# Fitting a minibinder to an SRPBCC family protein

How does a small protein cover hydrophobic side chains that lie among arginines and other polar groups? That is the problem this site on an SRPBCC family protein from Solirubrobacterales poses for an 86-residue minibinder. All structures and binding outcomes here are computed, not measured.

Target sequence: MPKVRVRRTLAAPPAAVWAMVGDPHRLARWWPRAARVEDVSGRGFTLVLTSSRGREVRADQRMLAVERGRRCAWALQTEGTPFANVFASSETEVRLGPAADGATDVELELRQKMRGGARLGGPLVRRAGRRELRSALDALEEALAGA

Starting binder: QSYLYFVNADGYSALISIDGDTIVVFIWDNSGDDSDPQMFVAAADDDGNFDVTFDVDFDDVEKVTLVLTKTDDGYTIEMTPVPRRR

Structure prediction before any mutation:
């Protein structure tokens, strides 16, 4: 399965990082273009994304895995969104591990399969995904530094 | 109703997916620049059209304006890169 990964060691301790990344309500603090999160449950949540004019796009997510303090993953529900023409599936995963001096290793992974009509755009879309994950890590690092 | 478009303008390209009143757009520099493609989302106006400007991170262009006007069969599309001011 095609995957895009970015990794970074953050100075924050693992418990502090998990308090941010393991709680879907807090995705708006660090996830690109996320204005807020709604309808949080053990089964999933809705990302509400802003556009350039402040209008909102809703992107429902289904929870795939939660391993307290270590890992969480979710899948975009593509049906009824413009992502359905681009992705056959899109899954996001966050993994944490301890690092030296009380720091935290953070890995973000995006697993995407292209829809047939968008297949020629696959490499470009994966590069866009890498940019998005790097932006998320930048924002996460800033959010934790301001805590 | 969903649509998928590929457009070119002034050395920039976009893949545009439309489903109902929302779009996802991937924009890239076609001139051989190694800049990563950038993804954007937007929602339609009250008339079902899109008139949006994205802040982009390209060497020669700082904004891209995208105008999608609904027609009987889909949309007419105008993409306009906006050069950086010196």
């Amino acid at each position: 399965m095609p995957k895009v990964r970015v990794r970074r060691t953050l100075a924050a301790p693992p418990a502090a990082v998990w308090a941010m990344v393991g709680d879907p309500h807090r995705l708006a603090r660090w996830w690109p273009r996320a204005a807020r999160v709604e309808d949080v449950s053990g089964r999933g949540f809705t990302l509400v994304l802003t556009s350039s004019r402040g209008r909102e796009v809703r992107a429902d997510q289904r929870m795939l895995a939660v391993e307290r303090g270590r890992r969480c993953a979710w899948a975009l529900q593509t049906e009824g969104t413009p992502f359905a023409n681009v992705f056959a599936s899109s899954e996001t995963e966050v993994r944490l591990g301890p690092a030296a001096d009380g720091a935290t290793d953070v890995e973000l992974e995006l697993r995407q399969k292209m829809r047939g009509g968008a297949r020629l755009g696959g490499p470009l879309v994966r590069r866009a995904g890498r940019r998005e994950l790097r932006s998320a890590l930048d924002a996460l690092e800033e959010a934790l530094a301001g805590a | 109703q969903s649509y998928l478009y590929f457009v070119n303008a002034d050395g920039y390209s976009a893949l545009i997916s439309i489903d109902g009143d929302t779009i996802v757009v991937f924009i890239w520099d076609n001139s051989g620049d190694d800049s990563d493609p950038q993804m954007f989302v937007a929602a339609a106006d009250d008339d079902g059209n899109f008139d949006v400007t994205f802040d982009v991170d390209f060497d020669d262009v700082e904004k891209v304006t995208l105008v999608l006007t609904k027609t009987d069969d889909g949309y007419t599309i105008e993409m306009t890169p906006v050069p950086r001011r010196r």

Each round edits the parent sequence, the best binder so far. Edited residues always belong to the binder, and the partners they touch to the target.

## Strand contacts

Round 1. Ser17, on strand 2, hydrogen-bonds to target Pro82 and Asn85; Asp51, on strand 5, grazes Arg53. Does p.Ser17Met/p.Asp51Glu make a better binder?

Result: No, it is predicted to be poorer. Glu51 forms a salt bridge with Arg53, but Met17 only brushes Ala118 and the pose shifts. Losing serine's hydrogen bonds may outweigh the new bridge.

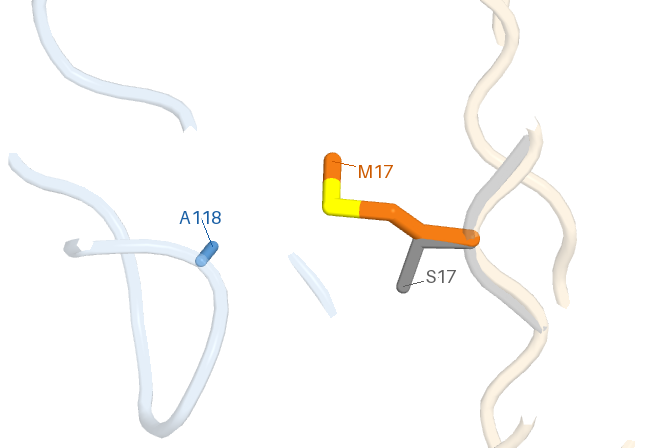
The p.Ser17Met edit near target Ala118, with the old binder overlaid on the new pose, the old side chain gray, the new orange and target residues blue. Here and below, any dashes link polar atoms that lie close in one sampled model; the discussion ignores those that don't recur across predictions.

Round 2. Met39, on strand 4, lightly touches target Arg33, Phe83 and Glu132. With p.Met39Phe, does the binder hold on differently?

Result: Yes, it is predicted to hold better, and this becomes the parent sequence. Phe39 packs against all three, and its backbone hydrogen-bonds to Arg33. Binder Phe40 and Val41 gain contacts with target Ser51. The rigid ring probably fills space that methionine leaves open.

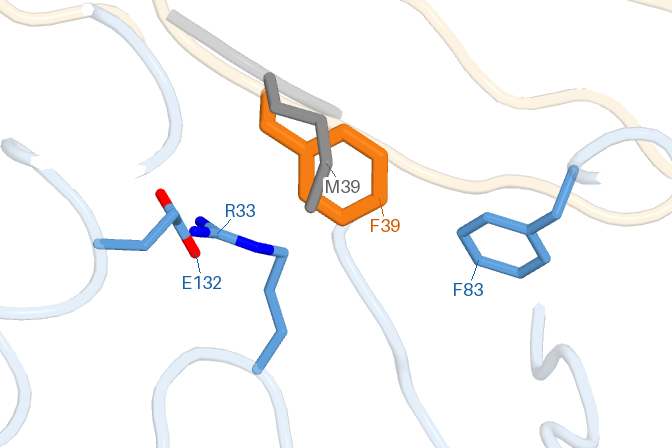
The p.Met39Phe edit with target Arg33, Phe83 and Glu132.

Round 3. Thr22, on strand 3, rests against target Val57 and Pro82. True or false: p.Thr22Ser would favor binding?

Result: False; predicted binding is about the same, so threonine stays. Serine keeps both contacts, suggesting that the methyl group adds little.

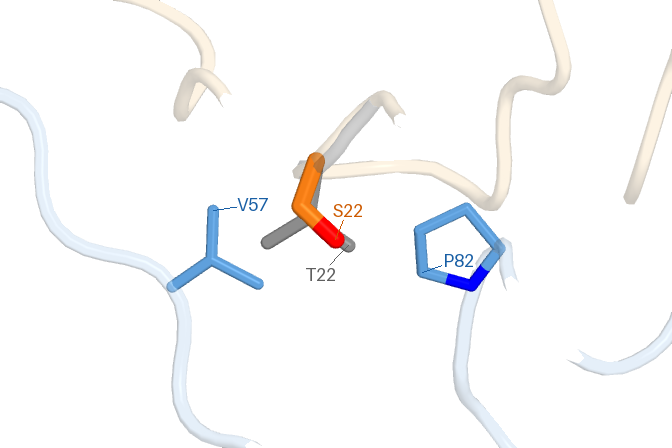
The p.Thr22Ser edit with target Val57 and Pro82.

Round 4. Ala43, on strand 4, lies against target Arg55. Does p.Ala43Lys tighten or loosen the complex?

Result: It loosens the modelled complex. Lysine still touches Arg55, but binder Tyr3 and Ile18 lose backbone hydrogen bonds to target Asn85. A longer side chain may nudge the binder out of position.

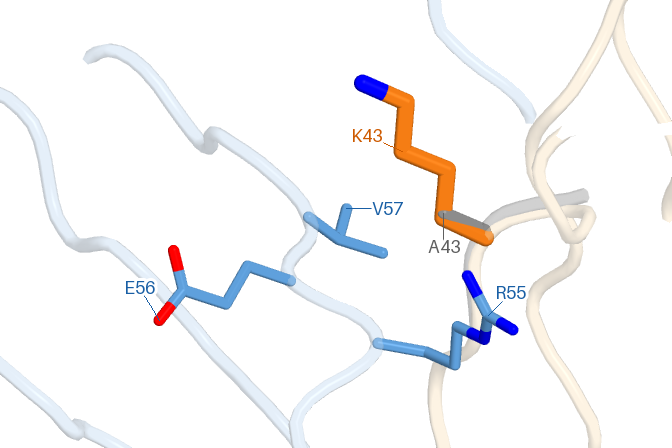
The p.Ala43Lys edit with target Arg55, Glu56 and Val57.

## The acidic loop and its flanking strands

Round 5. Loop residue Asp36 forms salt bridges with target Arg127 and Arg134 and touches Arg131. Would you expect p.Asp36Glu to destabilise the complex?

Result: No, computed stability is much the same, and the parent sequence stands. Glutamate loses the Arg127 bridge but keeps the other two contacts, which apparently suffice.

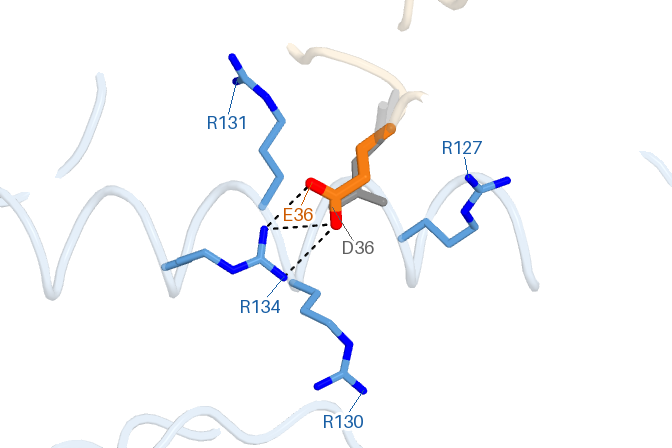
The p.Asp36Glu edit with target Arg127, Arg130, Arg131 and Arg134.

Round 6. On strand 3, Ile23 grazes target Pro82, while Phe26 nestles against Val86, Val125 and Ala128. Ala43 meets Arg55. Is p.Ile23Phe/p.Phe26Trp/p.Ala43Tyr a better binder?

Result: No, it is predicted to be far poorer. Phe23 remains peripheral, Trp26 trades Ala128 for Phe87, and Tyr43 adds Glu56 and Val57. Binder residues 39 to 41 each lose a contact. Extra bulk may displace strand 4, though no single edit can be blamed.

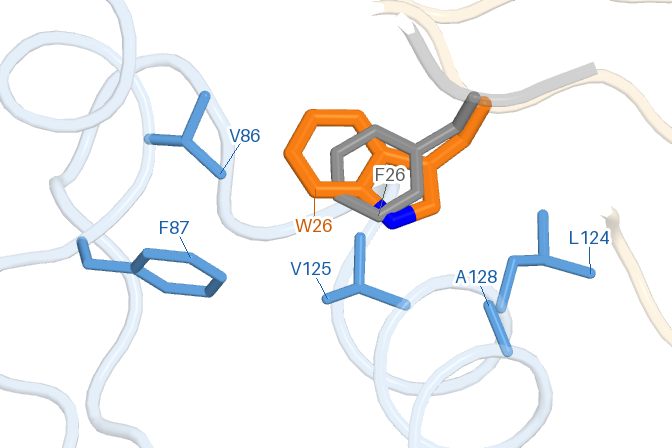
The p.Phe26Trp edit with target Val86, Phe87, Val125 and Ala128.

Round 7. Asp36 pairs with target Arg127 and Arg134. Does p.Asp36Ile change the binder's hold?

Result: Yes, its predicted hold is far weaker, and no reliable bound arrangement emerges. A branched hydrocarbon cannot balance the arginines' charge, a likely cause.

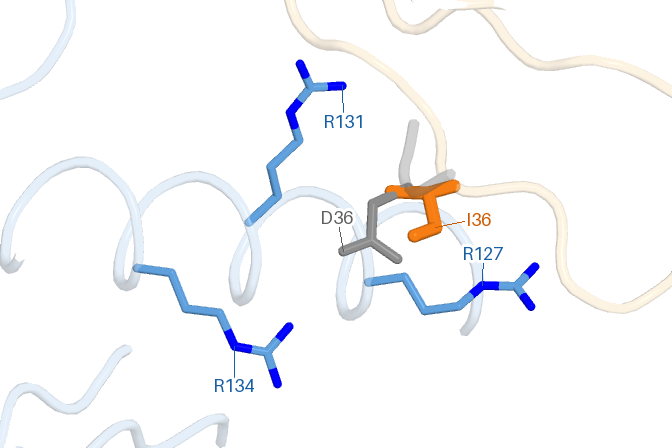
The p.Asp36Ile edit with target Arg127, Arg131 and Arg134.

Round 8. Ala43 offers target Arg55 a small methyl group. True or false: p.Ala43Gln would favor binding?

Result: False; it strongly disfavors predicted binding. Gln43 hydrogen-bonds with Arg55 and Glu56, yet binder residues 39 to 41 again lose packing. Glutamine is neutral, so size looks like the trouble.

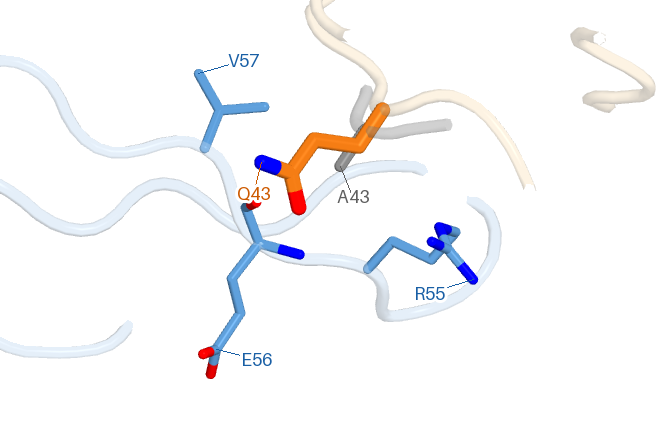
The p.Ala43Gln edit with target Arg55, Glu56 and Val57.

Round 9. Phe26 covers Val86, Val125 and Ala128 on the target's helices. Does p.Phe26Met tighten or loosen the complex?

Result: It greatly loosens the modelled complex, leaving the binder's placement uncertain. Flexible methionine may be a poor substitute for a flat ring on this hydrophobic patch.

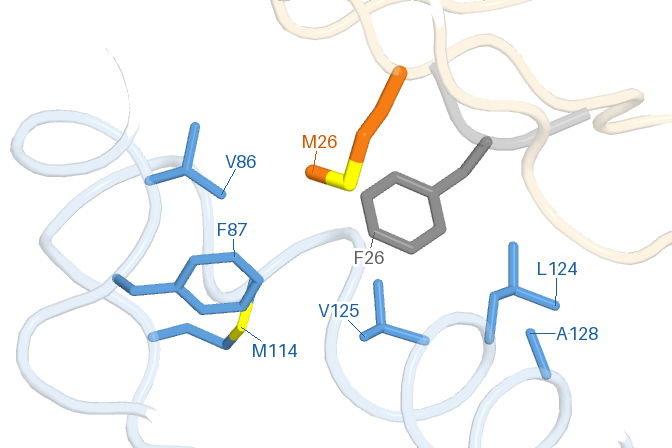
The p.Phe26Met edit with target Val86, Val125 and Ala128.

Round 10. Ala43 and strand 5's Val52 both touch target Arg55. Would you expect p.Ala43Asp/p.Val52Thr to destabilise the complex?

Result: Yes, severe destabilisation is predicted, with no trustworthy pose to inspect. Both edits put polar groups where nonpolar ones packed, which may cost more than an acid gains near arginine.

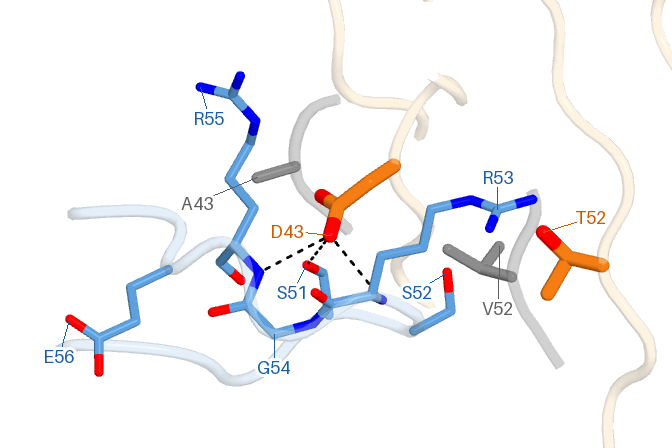
The p.Ala43Asp/p.Val52Thr edits with target residues Ser51 through Glu56.

## The first three strands

Round 11. Asp19, on strand 2, touches target Thr81 and Pro82 and hydrogen-bonds to Thr81's backbone; Phe26 covers the hydrophobic patch. Is p.Asp19Ser/p.Phe26Met a better binder?

Result: No, it is predicted to be poorer. Ser19 loses the hydrogen bond, Met26 exchanges Val86 for Leu124, and binder Phe39 leaves target Arg33 and Phe83 for Val125 and Ala128. Removing one ring seems to unsettle its neighbor.

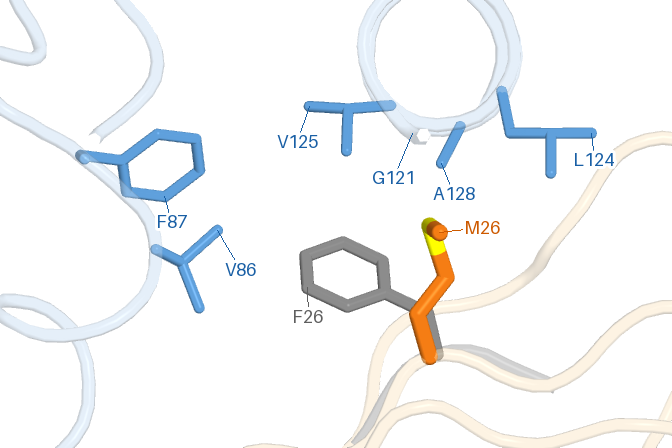
The p.Phe26Met edit with target Val86, Leu124, Val125 and Ala128.

Round 12. Asp19 bonds to target Thr81, and Thr22 contacts Val57 and Pro82. With p.Asp19His/p.Thr22Glu, does the binder hold on differently?

Result: Yes, its predicted hold improves, and both edits enter the parent sequence. His19 spans Gly80, Thr81 and Pro82, hydrogen-bonding to Gly80's backbone, while Glu22 keeps threonine's partners. Broader coverage of this target loop may help, but neither edit is tested alone.

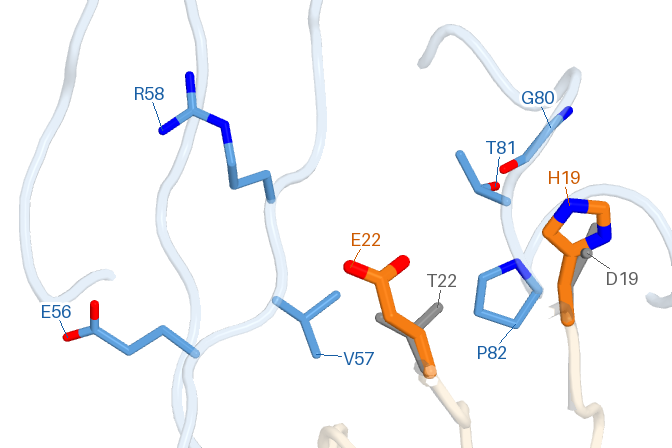
The p.Asp19His/p.Thr22Glu edits with target Val57, Gly80, Thr81 and Pro82.

Round 13. Phe6, on strand 1, has no lasting target contact. True or false: p.Phe6Leu would favor binding?

Result: False; predicted binding is essentially unaffected, and Phe6 stays. Leucine finds no steady partner either, probably because this position lies outside the interface.

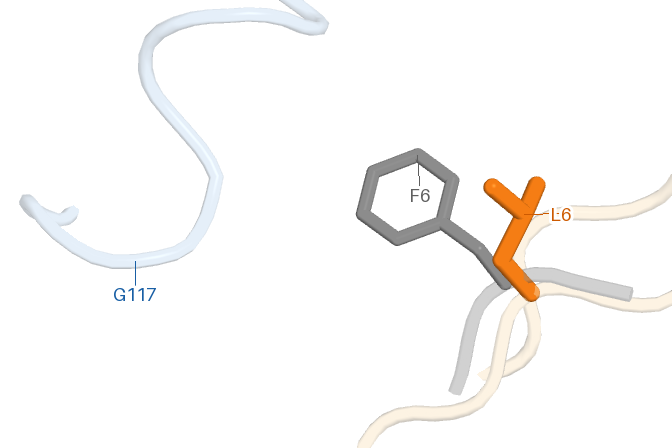
The p.Phe6Leu edit with target Gly117.

## The loops and the rim

Round 14. The backbone of loop residue Ser35 hydrogen-bonds to target Arg127. Does p.Ser35Asp tighten or loosen the complex?

Result: Neither; the modelled complex is about as stable, and the edit is set aside. Asp35 keeps the backbone bond, but its charge finds no salt bridge.

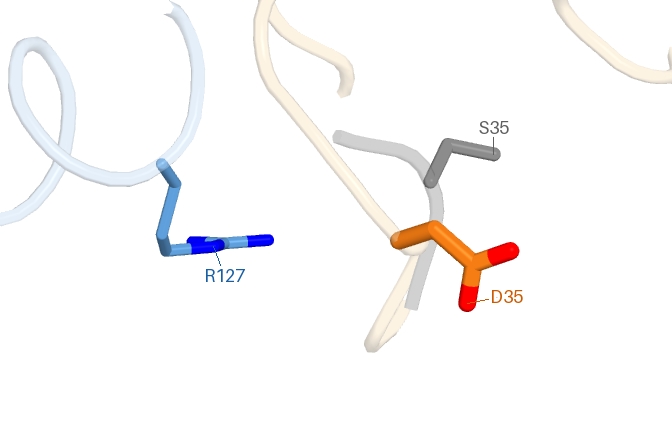
The p.Ser35Asp edit with target Arg127.

Round 15. Ser35 bonds to target Arg127, Asp36 bridges Arg127 and Arg134, and strand 4's Ala42 skims Ser52 and Val57. Would you expect p.Ser35Asp/p.Asp36Ser/p.Ala42Gly to destabilise the complex?

Result: No, it is predicted to be stabilised, and all three edits join the parent sequence. Ser36 disengages, while Asp35 pairs with Arg134 and bonds through its backbone to Arg131. Binder Asp34 takes over target Arg127, and binder Glu22 bonds to the backbone of target Arg58. Gly42 makes only glancing contacts. The loop's acids may now be better placed; since p.Ser35Asp alone is neutral, the gain needs at least one companion edit.

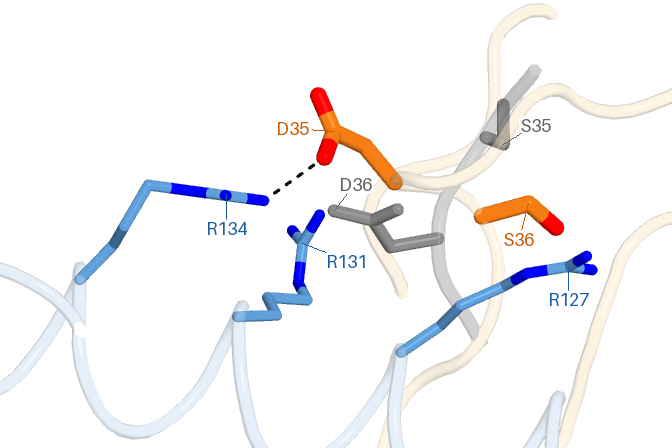
The p.Ser35Asp/p.Asp36Ser edits with target Arg127, Arg131 and Arg134.

Round 16. His19 spans target Gly80 to Pro82, loop residue Pro37 touches Leu124, Arg127 and Ala128, and Ala43 meets Arg55. Is p.His19Thr/p.Pro37Phe/p.Ala43Arg a better binder?

Result: No, it is predicted to be far poorer. Thr19 bonds to Thr81 and Asn85, Phe37 swaps Arg127 for Val125, and Arg43 bonds to Arg55 and Glu56. Binder Ser2, Tyr3 and Glu22 lose hydrogen bonds. Bulk at position 43 is again a suspect, though the other edits may contribute.

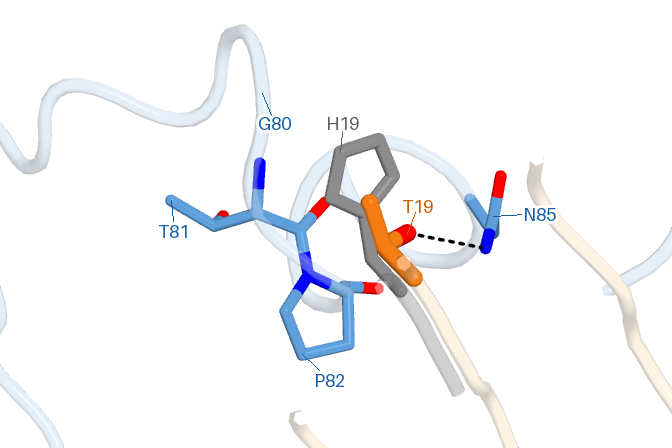
The p.His19Thr edit with target Gly80, Thr81, Pro82 and Asn85.

Round 17. His19 hydrogen-bonds to the backbone of target Gly80. Does p.His19Val change the binder's hold?

Result: Not really; the predicted hold is similar, and histidine stays. Valine covers Gly80, Thr81 and Pro82 without that bond, suggesting that packing matters more here.

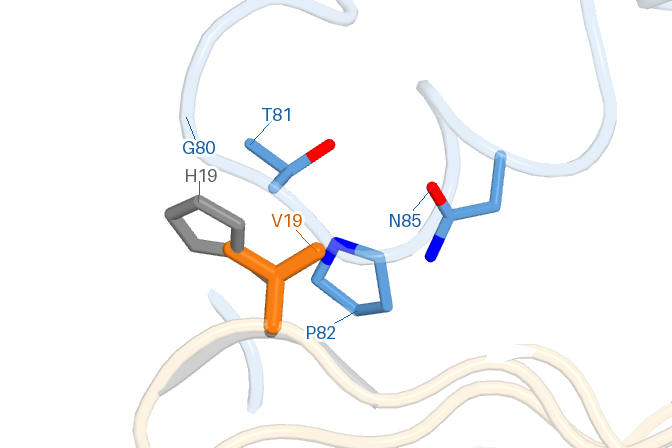
The p.His19Val edit with target Gly80, Thr81, Pro82 and Asn85.

Round 18. Ser2, on strand 1, hydrogen-bonds to target Asn85; Ala43 rests on Arg55, which loop residue Asp45 only brushes. True or false: p.Ser2Asp/p.Ala43Gly/p.Asp45Asn would favor binding?

Result: False; predicted binding is on par, and the parent sequence stands. Asp2 touches Asn85 without bonding, Gly43 nearly loses Arg55, and Asn45 hydrogen-bonds to it. That gain may offset the losses, which extend to binder Tyr3, Glu22 and Val52.

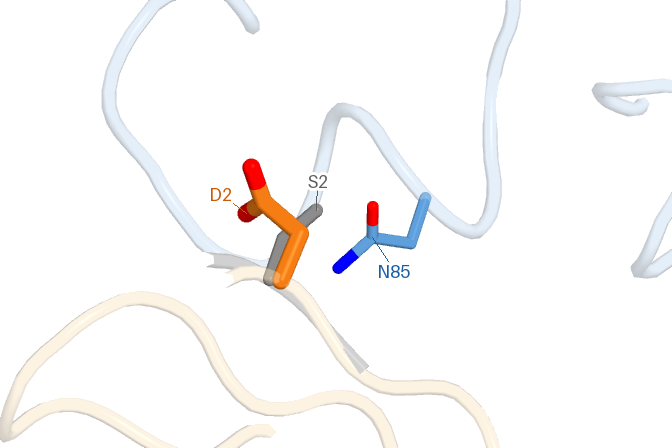
The p.Ser2Asp edit with target Asn85.

## The whole interface

The best design comes from round 15 and carries p.Asp19His/p.Thr22Glu/p.Ser35Asp/p.Asp36Ser/p.Met39Phe/p.Ala42Gly. It is predicted to bind far better than the start, with a confidently modelled interface.

Final binder: QSYLYFVNADGYSALISIHGDEIVVFIWDNSGDDDSPQFFVGAADDDGNFDVTFDVDFDDVEKVTLVLTKTDDGYTIEMTPVPRRR

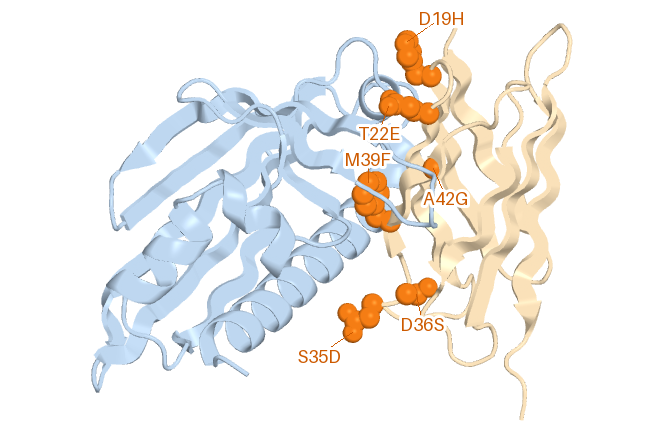
The final complex, with the target pale blue, the binder pale orange and side chains that differ from the start as orange spheres.

What does this target want from a binder? The predictions favor phenylalanine at binder position 26, against target Val86, Val125 and Ala128, and at 39, against target Arg33, Phe83 and Glu132. They favor loop acids within reach of target Arg127 and Arg134, here supplied by binder Asp34 and Asp35. Around target Pro82, they support a hydrogen-bonding serine at binder position 17 and a packing side chain, histidine or valine, at 19, alongside glutamate at 22.

Binder position 43 is best kept small: every design with something larger than alanine there fares worse, even when it gains local hydrogen bonds. The predictions also argue against methionine at 26, and against trading the loop's arginine-facing acid for a hydrophobic side chain.